The target was a DUF6922 domain-containing protein from Cryosericum.

Target sequence: MSIVVRTIHGRQYAYVSRREGKRMIQTYLGPMSRPDVQAAVDGLFEEKGIPERLRRLFWDTDPESLDLSRHATAIIERVLEMGDLQDVRWLQHRYTGTTIAQVLTLSKGLSPRSRVFWNLWFGREEPCAP

Starting minibinder sequence: NKKEKKKKKFKVILEDLKEALELALEMIKNDGFMSLSEIRQKKRRFKKIKKEIEKMEKKNENKEMFKKLKKLVKEVLKELEKLEKEKKKEQ

Predicted complex (target, then binder):
């Protein structure tokens, strides 16, 4: 199940897309300007797997097999290493700052350049003084 | 021999800091989604980094690198001030 936002004449409308057997079924939620629609989108966003646009970052894995809780480390590493700003915004909404900081501290999958930058950006900087 | 190894390590750390500041500047210029609260938090963060750079400069001989680092962090703070003023106008 995933969220689909369509822009029509400059306005945004939310749909829920889900697989039912071989079919994809879309259910209209309403305009994103409505607070109850925004709340429903936020709730569904928290319950389900990776967003559709993030699938491009996981070319080497079946995205249906990714669990946001069980595979949190791998997802955070991939987004921080290869994602754009919108992907990182999603990451910050889905995972706590503490969880992201733990990955930054313990990860072996991040390049040194990415680790230094994100530590600086999130406030988890390596010691600057000798 | 230990002094040479520490100097090489410290040089790498300074280069990494320079690159991180360059990337931070680019992200701030291209990120229109920071809230006023986030902007103010980043201002406090980079003011602290500026003080740390100035502290390291007093203990080190690489004047040219520290000139670059100070310039970069000042540019980051300038862009954050610009964004803060823009967000206040949206209120």
């Amino acid at each position: 199940m995933s969220i689909v936002v369509r822009t029509i004449h400059g306005r945004q409308y939310a749909y829920v897309s889900r697989r039912e057997g071989k079919r994809m079924i879309q259910t209209y939620l309403g305009p994103m300007s409505r607070p109850d629609v925004q709340a429903a989108v936020d709730g569904l966003f928290e319950e389900k797997g990776i967003p559709e646009r993030l699938r491009r970052l996981f070319w080497d894995t079946d995205p249906e097999s990714l669990d946001l809780s069980r595979h949190a480390t791998a997802i955070i590493e991939r987004v921080l290493e290869m994602g754009d700003l919108q992907d990182v915004r999603w990451l910050q909404h889905r995972y706590t700052g503490t969880t992201i900081a733990q990955v930054l501290t313990l990860s072996k999958g991040l390049s040194p350049r990415s680790r230094v930058f994100w530590n600086l950006w999130f406030g988890r900087e390596e010691p600057c003084a000798p | 021999n230990k002094k040479e190894k520490k100097k090489k390590k410290f040089k790498v750390i300074l280069e990494d800091l320079k690159e991180a500041l360059e990337l931070a500047l680019e992200m701030i210029k291209n990120d229109g989604f920071m809230s006023l609260s986030e902007i103010r938090q980043k201002k406090r963060r980079f003011k602290k980094i500026k003080k740390e750079i100035e502290k390291m400069e007093k203990k080190n001989e690489n004047k040219e690198m520290f000139k670059k680092l100070k310039k970069l962090v000042k540019e980051v703070l300038k862009e954050l001030e610009k964004l803060e003023k823009e967000k206040k106008k949206e209120q």

All structures and outcomes here were computed, and statements about binding describe predicted interfaces without experimental support.

## Candidate 1: D16W and R45N

Combining D16W in helix 1 with R45N in helix 2 gave a better predicted binder, which became the running best. Binder Asp16 had touched only target Val116, whereas tryptophan also covered Pro112 and Arg113, plausibly burying more nonpolar surface. Binder Asn45 stayed against target Gly123 but lacked the arginine's hydrogen bond to the Leu120 backbone. The pairing left each mutation's share unresolved.

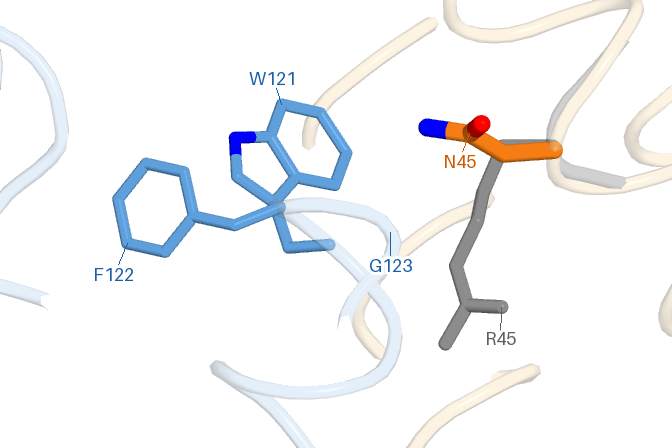
R45N near target Trp121, Phe122 and Gly123, with the old binder overlaid on the new pose (old side chain gray, new orange, target blue). Throughout, dashed lines are the polar contacts of just the one model drawn; the text follows the consensus of the predictions, so the two can differ.

## Candidate 2: L21W

With L21W in helix 1, predicted affinity was far lower than for the running best. Binder Leu21 had rested against target Leu120, and the mutant could not be placed with confidence. The indole may have been too bulky for a site that suited leucine.

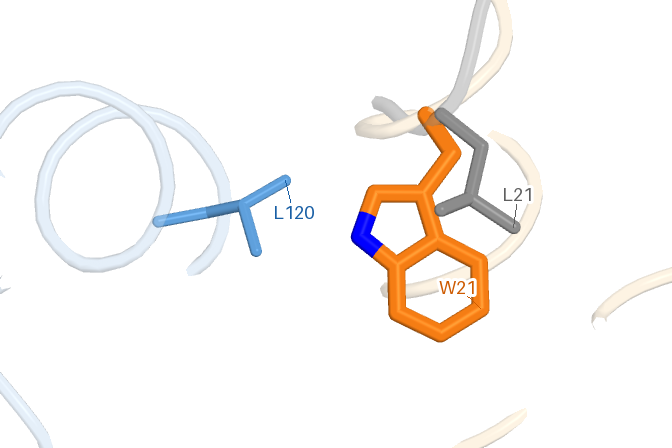
L21W beside target Leu120.

## Candidate 3: E19Q and L23Q

The helix 1 mutations E19Q and L23Q left predicted affinity about the same and were not kept. Binder Glu19's salt bridge to target Arg113 became a hydrogen bond, and binder Gln23 lay against target Phe117 as leucine had. Glutamine apparently preserved enough of each interaction.

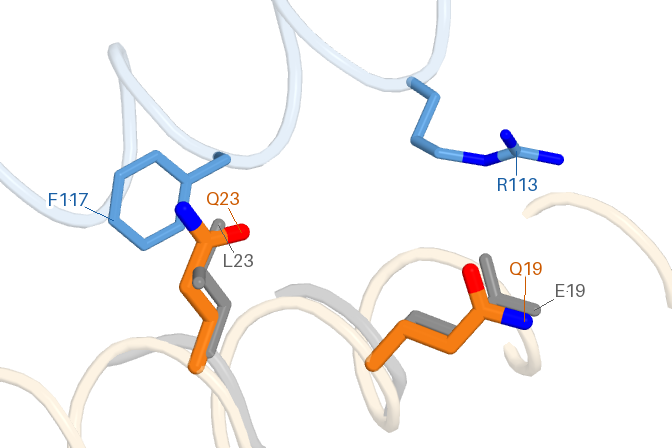
E19Q and L23Q with target Arg113 and Phe117.

## Candidate 4: L23F and D31E

L23F in helix 1 and D31E in the following loop were together disfavored by the calculation. Binder Phe23 still met target Phe117, but the pose shifted. Binder Asp31 had touched target Leu85 and formed a salt bridge with Arg89, while the longer glutamate only grazed that arginine. Conserving the charge did not conserve the interaction, although either mutation could have caused the decline.

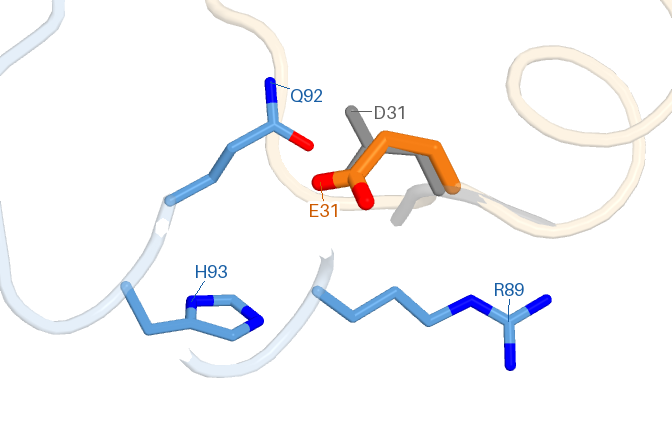
D31E near target Arg89, Gln92 and His93, with the old binder overlaid on the new pose.

## Candidate 5: I13Y and V73F

I13Y in helix 1 and V73F in helix 3 were jointly expected to enhance affinity, and both were carried forward. Neither original residue had engaged the target consistently. Binder Tyr13 now reached target Val116 and Glu126, and binder Phe73 reached target Leu120. Binder Leu17 also settled against target Val116 and Leu120, and binder Asn45 hydrogen-bonded to the backbone of target Trp121. The larger rings probably helped by extending the buried surface.

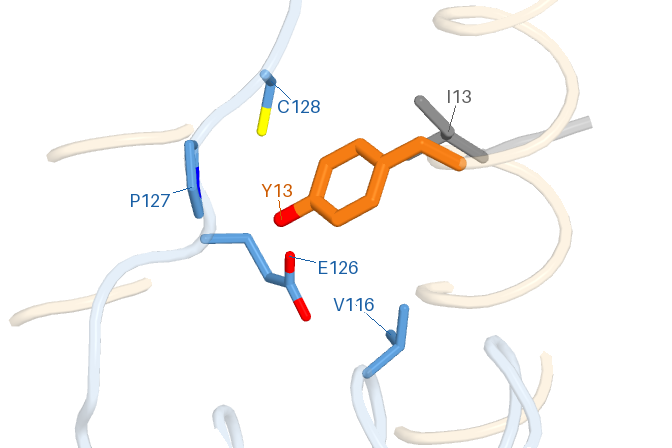
I13Y with target Val116, Glu126, Pro127 and Cys128.

## Candidate 6: K6Y and A20M

Introducing K6Y and A20M into helix 1 produced a much poorer predicted binder. Binder Lys6 had brushed target Ala129 and Pro130, and tyrosine found no lasting partner. Binder Met20 kept alanine's contact with target Phe117, but the pose moved, separating binder Leu17 from target Val116 and Leu120, and binder Tyr13 from target Glu126. Methionine may have wedged the surfaces apart, though it was not tested alone.

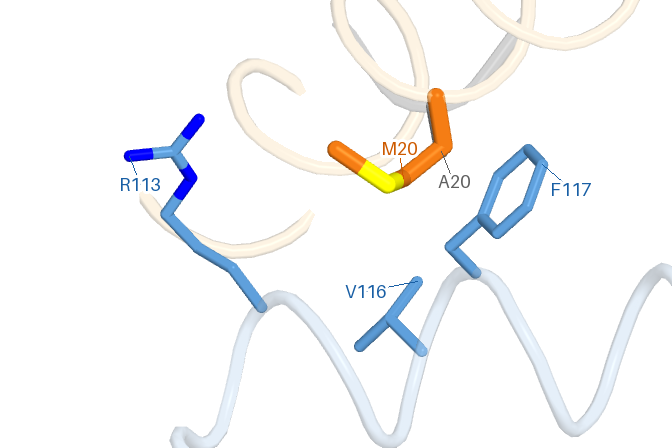
A20M near target Arg113, Val116 and Phe117, with the old binder overlaid on the new pose.

## Candidate 7: F46Y and M56N

F46Y and M56N, both in helix 2, were expected to reduce affinity. Binder Phe46 had contacted target Leu120 and Trp121, but tyrosine retained only Leu120, perhaps because its hydroxyl suited this nonpolar patch poorly. Binder Leu21 also lost target Leu120. Binder Met56 had no consistent partner, and its replacement merely skimmed target Pro130.

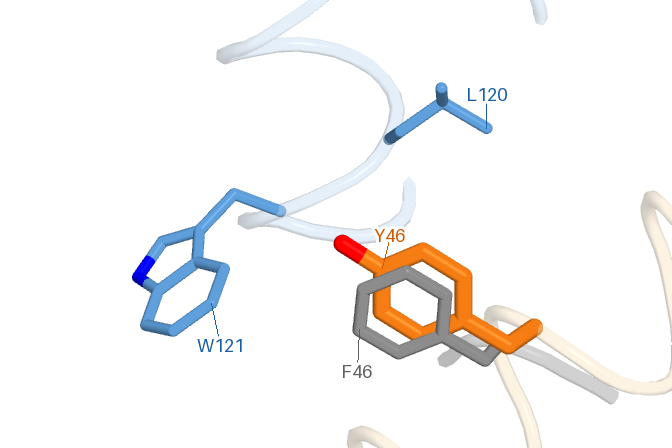
F46Y with target Leu120 and Trp121.

## Candidate 8: Y13W and E19K

After Y13W and E19K in helix 1, predicted affinity was lower. Binder Trp13 traded tyrosine's contacts with target Val116 and Glu126 for packing against Cys128 and a hydrogen bond to its backbone. Reversing the charge at binder position 19 removed the salt bridge to target Arg113. Either loss could have outweighed the new bond.

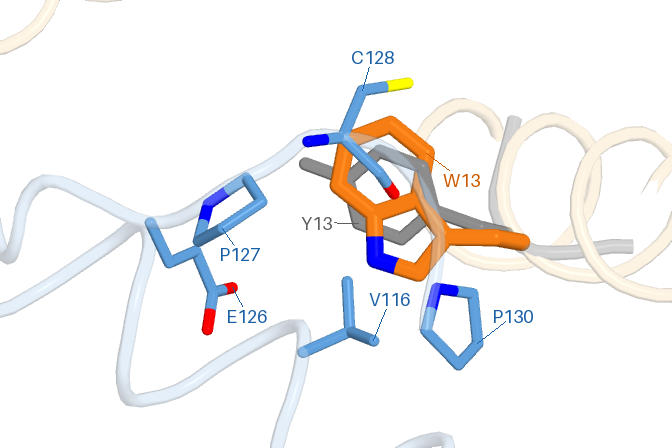
Y13W among target Val116, Glu126, Pro127, Cys128 and Pro130.

## Candidate 9: K42L

The single helix 2 mutation K42L gave higher predicted affinity and entered the running best. Binder Lys42 had lain against target Trp121 and hydrogen-bonded to its backbone. Leucine kept only the packing, and binder Met34 joined it on the same tryptophan. A more hydrophobic surround for that ring was apparently worth more than the hydrogen bond.

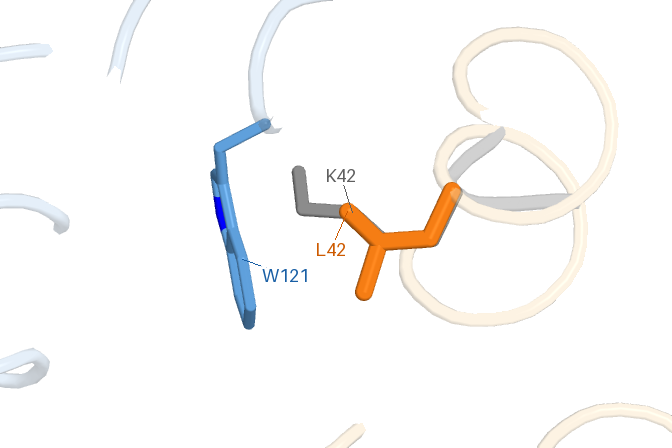
K42L beside target Trp121, with the old binder overlaid on the new pose.

## Candidate 10: W16A

W16A in helix 1 made a poorer predicted binder. Alanine still touched target Val116 but could not reach Pro112 or Arg113. Binder Glu19 also lost its salt bridge to target Arg113, and binder Met34 left target Trp121. This isolated change supported a contribution from the broad indole, possibly including steadying nearby contacts.

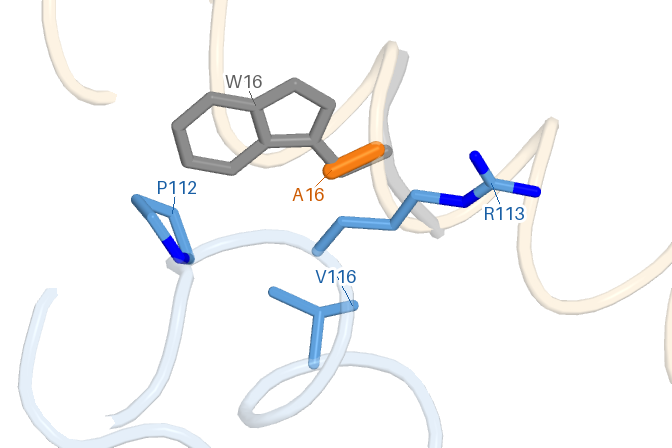
W16A with target Pro112, Arg113 and Val116.

## Candidate 11: G32L and F46Y

Pairing the loop mutation G32L with F46Y was strongly disfavored by the calculation. Binder Tyr46 again kept target Leu120 and lost Trp121. Neither glycine nor leucine at binder position 32 engaged the target steadily, so the contacts did not explain the size of the drop. The loop may have needed glycine's backbone freedom.

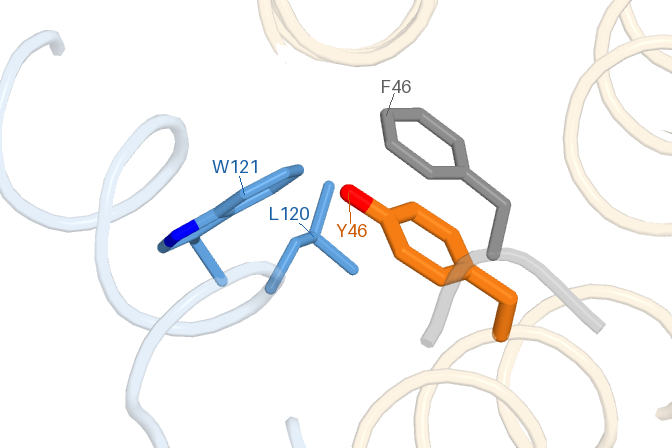
F46Y beside target Leu120 and Trp121.

## Candidate 12: E52R

E52R in helix 2 made no appreciable difference to predicted affinity and was not retained. Binder Glu52 had sat against target Glu125, and arginine turned this like-charge pairing into a salt bridge. The contacts did not explain the absence of a gain, though water may screen charges on such a target loop.

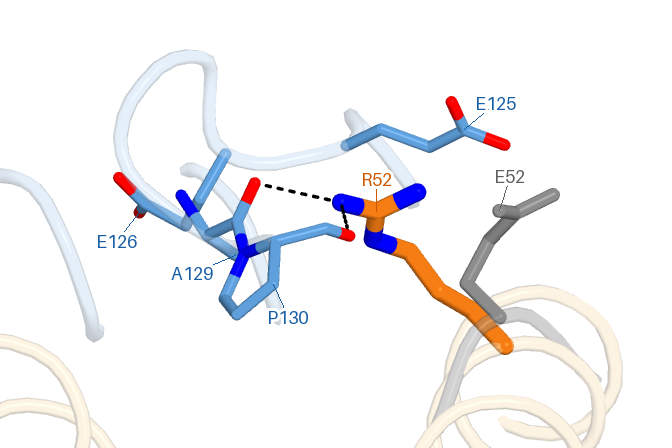
E52R near target Glu125, Glu126, Ala129 and Pro130.

## Candidate 13: F10V and E52R

With F10V in helix 1 alongside E52R, the candidate roughly matched the running best and did not replace it. Binder Arg52 again paired with target Glu125. Binder Phe10 had covered target Ala129 and Pro130, while valine reached only Ala129, suggesting that packing at the target's very end mattered little.

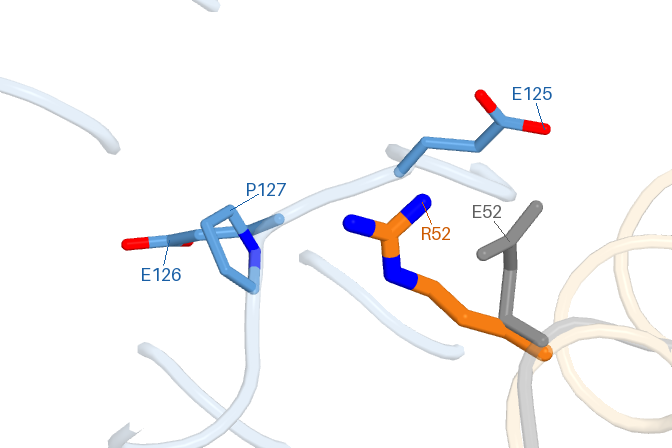
E52R with target Glu125, Glu126 and Pro127.

## Candidate 14: K29R and E52R

K29R in helix 1, combined with E52R, was about neutral in the calculation, and neither was kept. Binder position 29 remained positive and without a steady target partner. The salt bridge from binder Arg52 to target Glu125 recurred, again with no evident benefit.

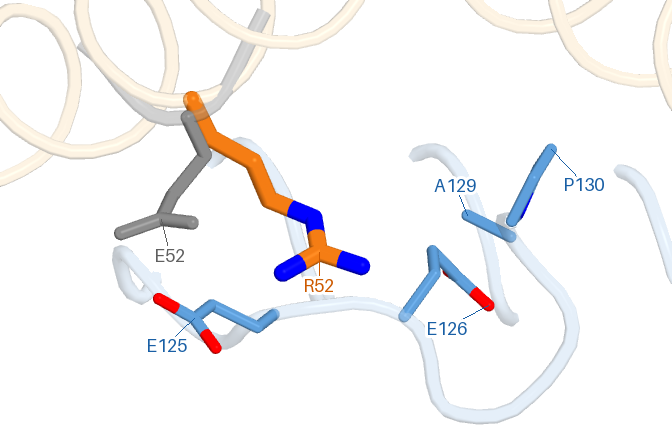
E52R beside target Glu125, Glu126, Ala129 and Pro130.

## Candidate 15: K9I and K48R

K9I in helix 1 and K48R in helix 2 yielded a comparable predicted binder, leaving the running best in place. Binder position 9 made no lasting target contact in either form. Binder Arg48 reproduced lysine's hydrogen bond to the backbone of target Gly123, so either donor seemed adequate.

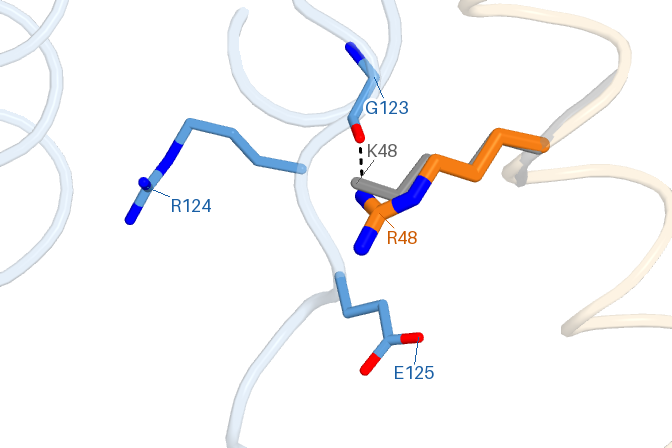
K48R with target Gly123, Arg124 and Glu125.

## Candidate 16: V12N and K85A

For V12N in helix 1 with K85A in helix 3, predicted affinity was essentially unchanged, and the pair was set aside. Neither binder position held a target contact before or after mutation, which probably explained the tolerance.

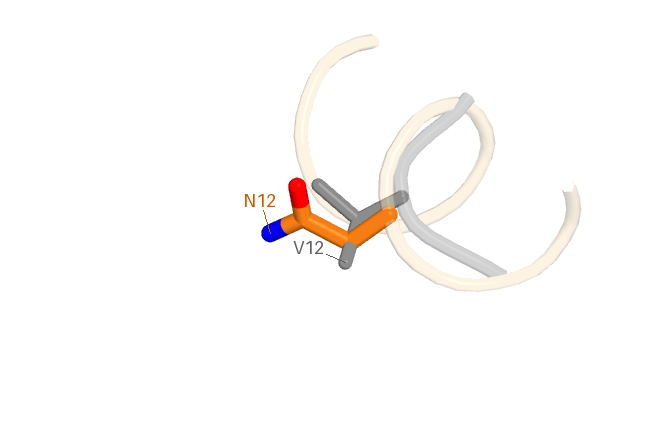
V12N, with no target residue close enough to be drawn.

## Candidate 17: D31H and L42F

D31H in the loop and L42F in helix 2 were expected to reduce affinity sharply. Binder His31 lost aspartate's contact with target Leu85 and its salt bridge to Arg89, although binder Phe33 now engaged both residues. Binder Phe42 still met target Trp121, but binder Met34 no longer did. The lost charge, crowding by the larger ring, or both may have been responsible.

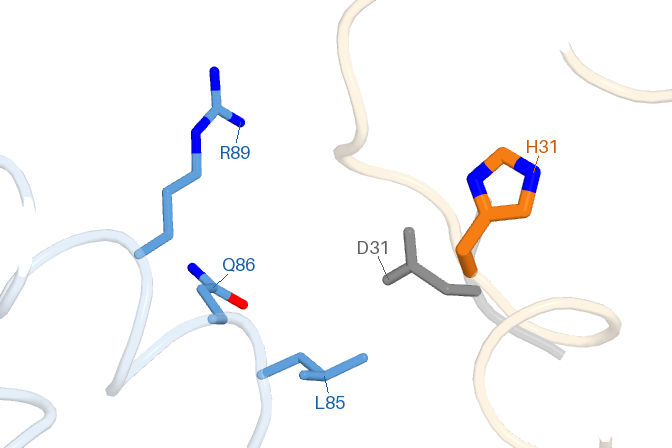
D31H near target Leu85, Gln86 and Arg89.

## The final design

Candidate 9 was the best overall and a far better predicted binder than the starting design. It carried I13Y, D16W, K42L, R45N and V73F.

Final sequence: NKKEKKKKKFKVYLEWLKEALELALEMIKNDGFMSLSEIRQLKRNFKKIKKEIEKMEKKNENKEMFKKLKKLFKEVLKELEKLEKEKKKEQ

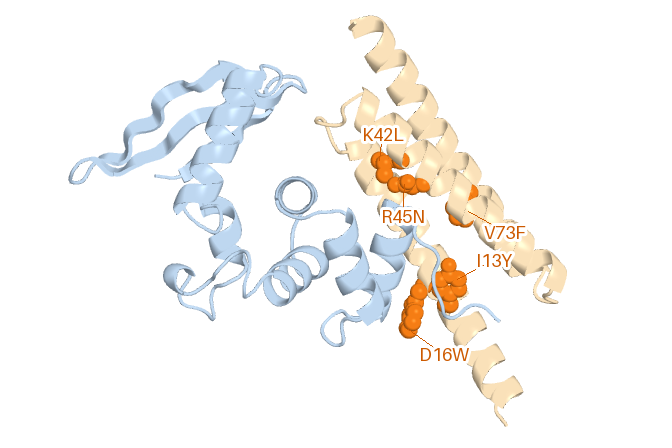
The final complex, with the target pale blue, the binder pale orange and side chains that differ from the start as orange spheres.

## What the predictions favored

The predictions favored nonpolar coverage of the target's helical surface at Val116, Phe117, Leu120 and Trp121. Single mutations gave the clearest evidence on the binder side: tryptophan over alanine at position 16, leucine over lysine at 42, and leucine over tryptophan at 21. Aromatic side chains at binder positions 13 and 73 were favored as a pair, while Asn45 was never assessed alone.

Paired mutations suggested, less firmly, keeping the binder's small Ala20, flexible Gly32 and nonpolar Phe46, along with its Asp31 opposite target Arg89 and an acid or amide at position 19 opposite target Arg113. Changes away from the interface and an added salt bridge to target Glu125 offered no predicted gain. The changes to avoid appeared to be extra bulk at binder positions 20 and 21, a hydroxyl at 46, a positive charge at 19 and loss of the salt bridge at 31.